# Reading a nanobody interface, one swap at a time

The target is a hemerythrin-like domain-containing protein from Rhodococcus, and the sequence used may be just one domain of it. The site is a surface formed mostly by helices, with a few loop residues.

Target sequence: MTTPTAHTTRPDTREMVVVHNCFRRQFAALPALVRRVPAGDTARAGEVVTFFEELATALHHHHSSEDDLLWPKLLDRAPTDAALVLRMEEQHERISELLSLARTQGAAFTADAVDGEPLAKTLTALSDALCEHLAEEERHILPMAEQFMTLAEWQEMGDRGRASIPKDRLLVFLGFILQGATPEERRMFLSEMPFAARMAWSILGRRAFRKDYRRIYRTEPAAF

Starting nanobody (VHH): QVQLVESGGGLVQAGGSLRLSCAASGSFFSSAIMGWYRQAPGKQRELVAAINSGGSTKYADSVKGRFTISRGNAKNTVYLQMNSLSVEDTAVYYCAASFIEVDIDGIREEDYAYWGQGTQVTVSS

Every structure here is a prediction, and every binding outcome is inferred from those structures rather than measured. Each design makes one swap in the incumbent, the best binder so far. CDR1 and CDR3 are the nanobody's first and third binding loops.

## 1. D103V

Q: Binder D103 lies in CDR3, with unknown contacts because the starting nanobody cannot be placed reliably on the target. Is D103V predicted to bind more tightly or more loosely?

A: More loosely, so the start remains the incumbent. The placement is still uncertain, leaving no contacts to explain the loss.

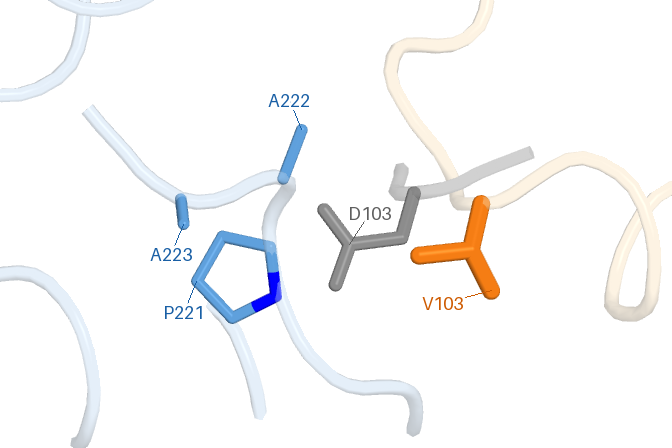
D103V is shown with the old side chain in gray, the new one in orange, and target P221, A222 and A223 in blue. Here and below, any dashes link polar atoms that lie close in one sampled model; a bond that most other predictions lack is treated as absent in the text.

## 2. F28M

Q: Binder F28, in CDR1, likewise has no dependable contacts to go on. Real talk, is F28M good or bad news?

A: Bad news: predicted binding suffers, and the swap is dropped. Methionine replaces a ring with a flexible chain, but the model is too uncertain to show why that matters.

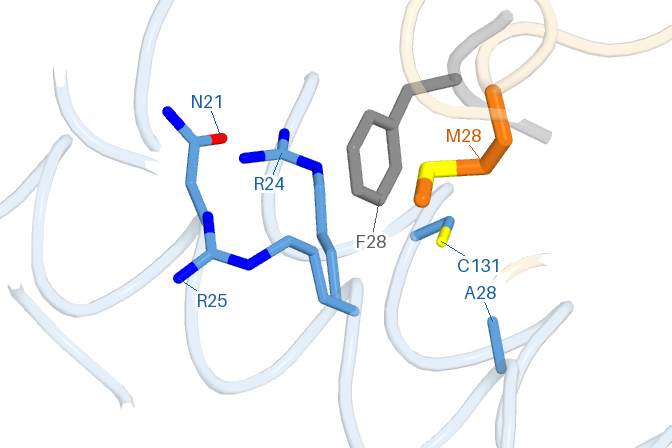
F28M is shown with target N21, R24, R25, A28 and C131.

## 3. D103P

Q: Back in CDR3, the partners of binder D103 are still unknown. Which direction does predicted affinity move with D103P?

A: Sharply upward, making this the incumbent. The nanobody now has a credible placement, although P103 makes no consistent target contact. Since valine also removes the charge and fares worse, the likely benefit is that proline restricts the backbone and favors a useful loop shape.

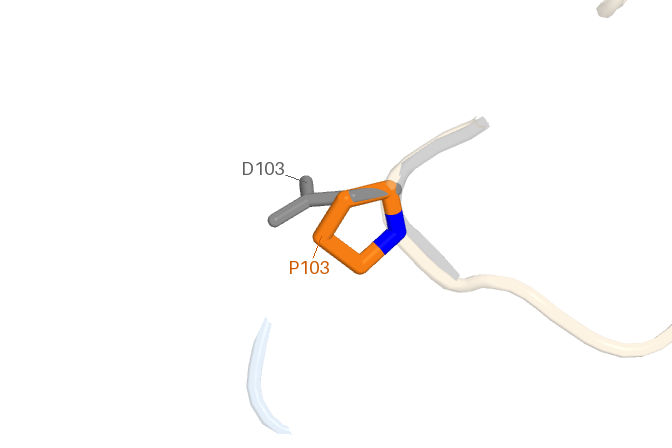
D103P is shown with the old binder overlaid on the new pose and no target residue near enough to draw.

## 4. V102R

Q: Binder V102, in CDR3, rests against target R36. Could you kindly advise whether V102R weakens or strengthens the modelled grip?

A: It weakens it greatly, so valine stays. The nanobody no longer docks convincingly, perhaps because a long, positive side chain crowds and repels the target's arginine.

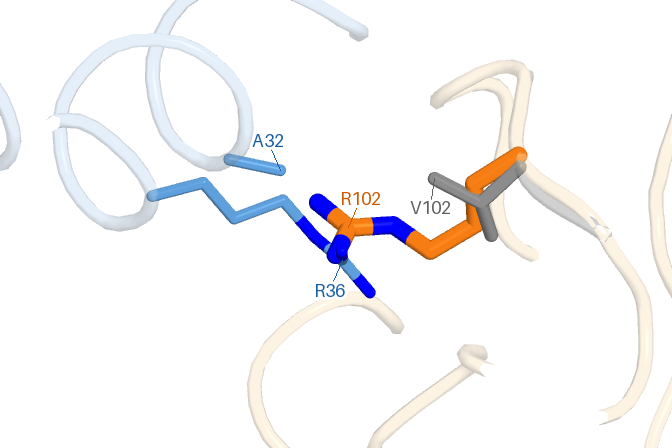
V102R is overlaid on the earlier pose, with target A32 and R36.

## 5. D111P

Q: Binder D111, in CDR3, touches target A32 and forms a salt bridge with target R36. Relative to the incumbent, is D111P a tighter or a looser binder?

A: Far looser in the prediction, and it is set aside. No reliable placement remains. Proline cannot form the salt bridge and may also distort this stretch of the loop.

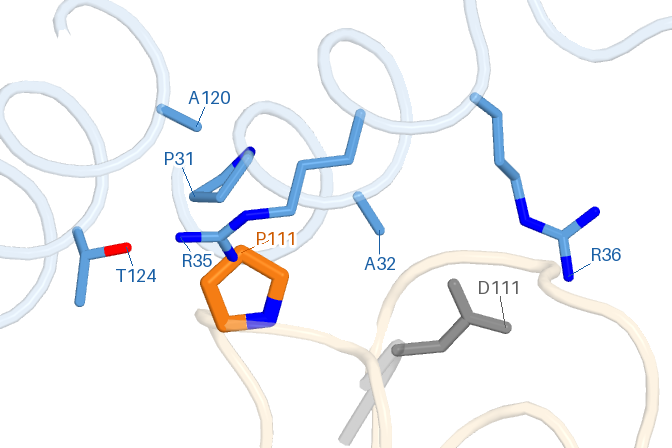
D111P is overlaid on the earlier pose, with target residues including P31, A32, R35 and R36.

## 6. A113S

Q: Binder A113, in CDR3, only grazes target A28. Honestly, is A113S good or bad news?

A: Bad news: computed binding falls, so alanine stays. Serine brushes target A28 and P31. Neither side chain can hydrogen-bond to its hydroxyl, though such faint contacts make this a tentative explanation.

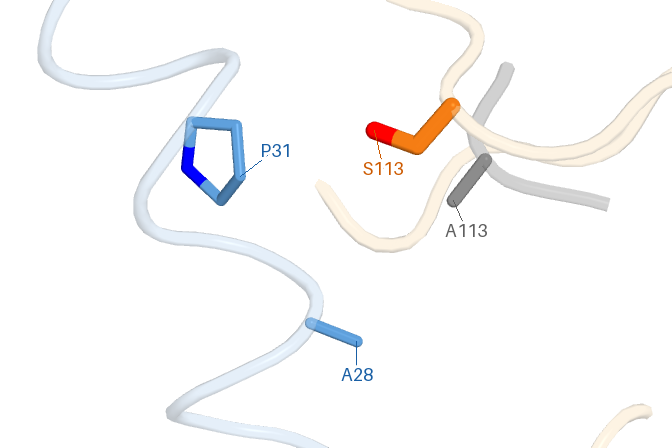
A113S is shown with target A28 and P31.

## 7. I107V

Q: Binder I107, in CDR3, makes glancing contact with target R36. Which way does expected affinity move with I107V?

A: Downward, and the incumbent holds. Valine, smaller by one carbon, makes the same light contact, so the contacts do not explain the drop.

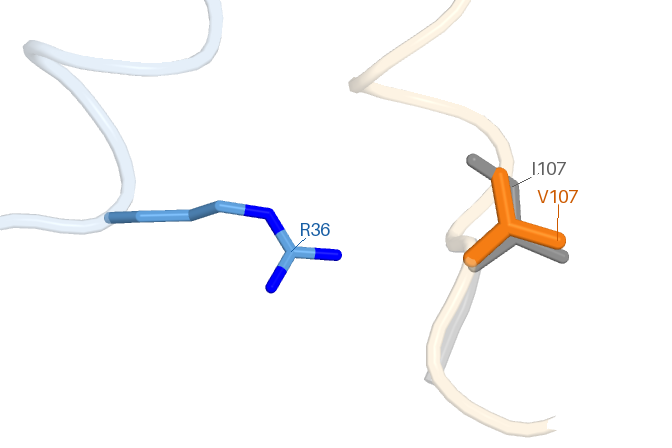
I107V is shown with target R36.

## 8. D111N

Q: Binder D111 still lies against target A32 and pairs with the charge of target R36. Could you advise whether D111N weakens or strengthens the predicted grip?

A: It weakens it severely, so aspartate is kept. The bound arrangement becomes uncertain. Asparagine is similar in size but neutral, so this result and D111P together suggest that the negative charge matters.

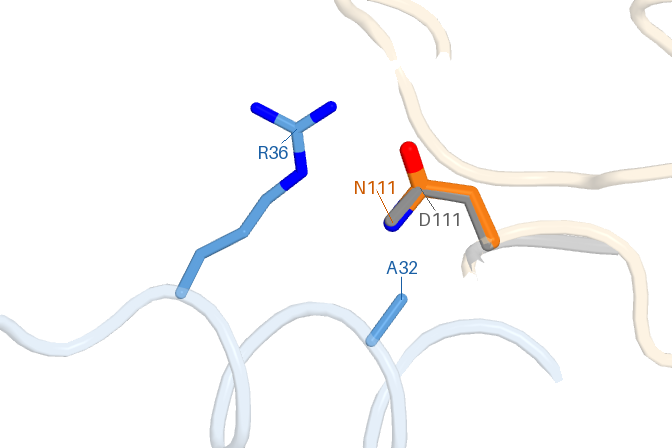
D111N is overlaid on the earlier pose, with target A32 and R36.

## 9. F28W

Q: In the incumbent, binder F28 nestles against target N21, R24 and R25. Is the F28W design modelled as tighter or looser?

A: Much looser, and it is discarded. The model cannot settle on a placement. Tryptophan is also aromatic, but its fused rings may be too bulky for this spot.

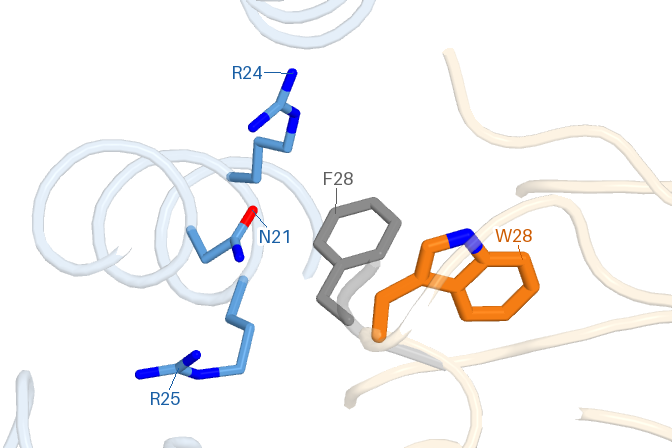
F28W is overlaid on the earlier pose, with target N21, R24 and R25.

## 10. I100E

Q: Binder I100, in CDR3, presses against target A32, L33 and R36. Real talk, is I100E good or bad news?

A: Very bad news: predicted binding drops steeply, so isoleucine stays. No trustworthy pose survives. Glutamate could in principle pair with target R36, but burying a charge against alanine and leucine probably costs too much.

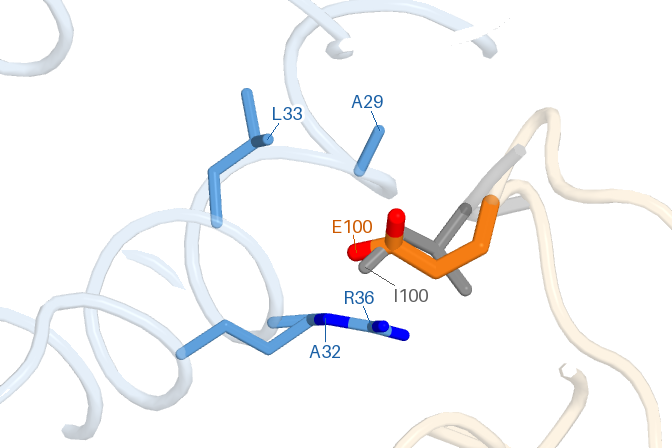
I100E is shown with target A29, A32, L33 and R36.

## 11. S30F

Q: Binder S30, in CDR1, has no lasting contact with the target. Which direction does computed affinity move with S30F?

A: Upward, and S30F joins D103P in the incumbent. The new ring lies against target A181, T182 and P183, where a loop meets a helix. Binder S27 gains a hydrogen bond to target E185, and binder S31 meets target G180, while binder F28 loses touch with target N21. The ring probably anchors CDR1 on a patch that serine is too small to cover.

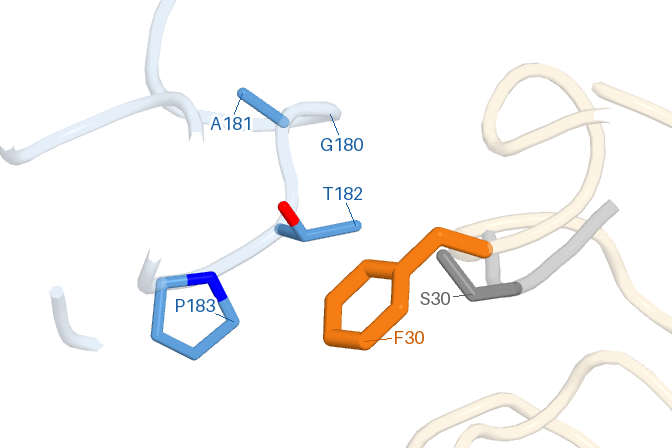
S30F is shown with target G180, A181, T182 and P183.

## 12. F28D

Q: Binder F28 now leans on target R24 and R25. Would you kindly say whether F28D weakens or strengthens the modelled grip?

A: It weakens it greatly, and the incumbent stands. Aspartate touches target N21 and forms a salt bridge with R25, but also sits near the target's negative E185. Binder S27 loses its hydrogen bonds to target N21 and E185, and target G180 contacts binder F30 instead of S31. The salt bridge apparently cannot repay the lost ring, the repulsion and the broken bonds.

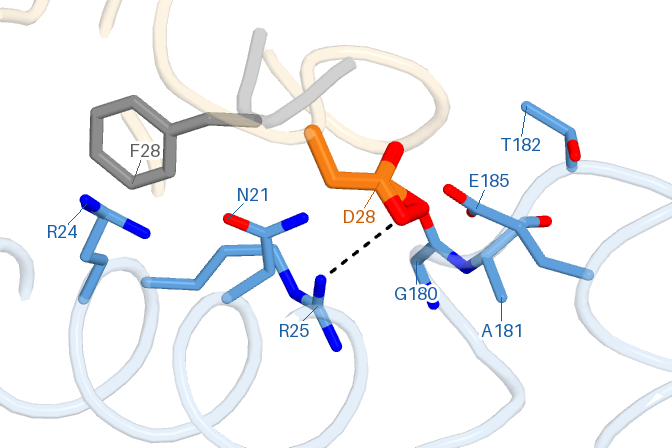
F28D is shown with target residues including N21, R24, R25 and E185.

## 13. F30L

Q: Binder F30 covers target A181, T182 and P183. Relative to the incumbent, is F30L predicted to be tighter or looser?

A: Far looser, so phenylalanine stays. Leucine finds no stable contact, and binder S27 loses its hydrogen bonds to target N21 and E185. Binder S31 shifts from target G180 to R25, while binder Y114 gains a hydrogen bond to target D128. Being hydrophobic seems insufficient here without the ring's reach and flat face.

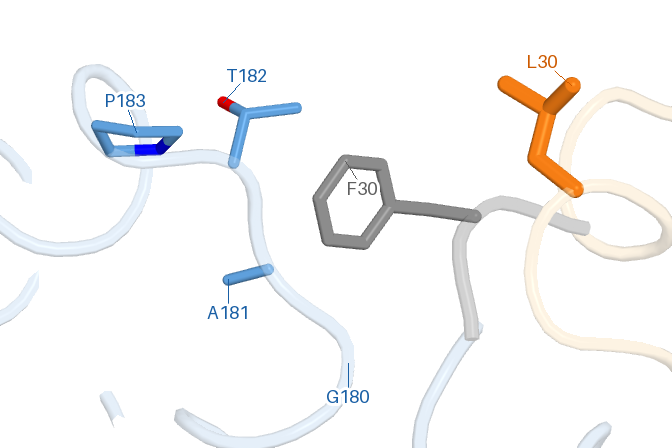
F30L is shown with target G180, A181, T182 and P183.

## 14. F28Y

Q: Binder F28 still rests on target R24 and R25. Honestly, is F28Y good or bad news?

A: Good news: predicted binding rises, and F28Y enters the incumbent. Tyrosine lies against target N21 and R24, giving up R25. Since methionine, tryptophan and aspartate each lose to phenylalanine, a single aromatic ring seems to fit best. The hydroxyl may suit the polar surroundings, though no hydrogen bond from it is seen.

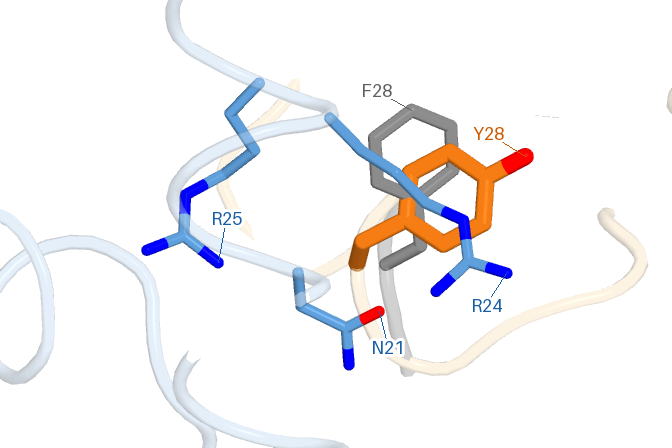
F28Y is shown with target N21, R24 and R25.

## 15. F30L alongside Y28

Q: With binder Y28 in place, its neighbor F30 still contacts target A181, T182 and P183. Which way does predicted affinity move with F30L in this setting?

A: Downward, though less steeply than before, and F30 is kept. Leucine only skims target T182. Binder S31 loses target G180, while binder F99 picks up target A29. Poorer coverage of the patch is again the likely cause.

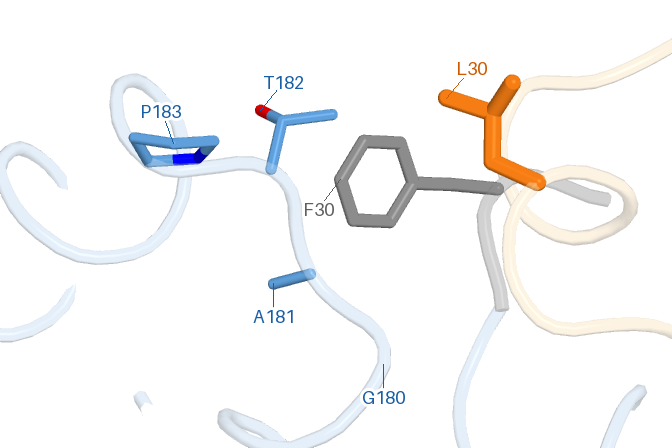
F30L is shown with target G180, A181, T182 and P183.

## What this target wants

The best design overall carries F28Y, S30F and D103P. It is predicted to bind far better than the start, and its interface is modelled with confidence.

Final sequence: QVQLVESGGGLVQAGGSLRLSCAASGSYFFSAIMGWYRQAPGKQRELVAAINSGGSTKYADSVKGRFTISRGNAKNTVYLQMNSLSVEDTAVYYCAASFIEVPIDGIREEDYAYWGQGTQVTVSS

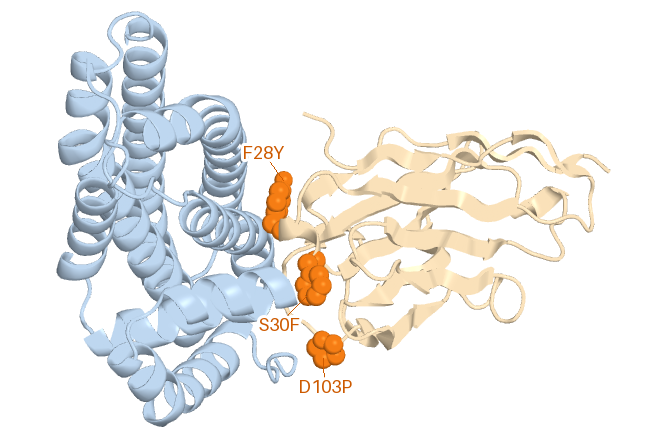
The final complex shows the target in pale blue and the binder in pale orange, with the F28Y, S30F and D103P side chains as orange spheres.

In CDR1, the predictions favor aromatic rings: tyrosine at 28 against target N21 and R24, and phenylalanine at 30 over target A181, T182 and P183. Binder S27 hydrogen-bonds to target N21 and E185, and binder S31 touches target G180, though neither serine is tested by a swap.

In CDR3, they favor hydrophobic I100 against target A32, L33, R36 and Y217, negative D111 paired with target R36, and proline at 103, probably for loop shape. Untested contacts complete the interface. Binder F99 rests on target R25 and A28, and binder E101 hydrogen-bonds to target Y213 and touches Y217. Target R36 also meets binder G106 through a backbone hydrogen bond and lies against binder R108 despite their like charges.

The predictions favor keeping binder V102, I107 and A113 as well. They argue against a positive charge at 102, a negative charge at 28 or 100, losing the charge at 111, methionine or tryptophan at 28, and leucine in place of the ring at 30.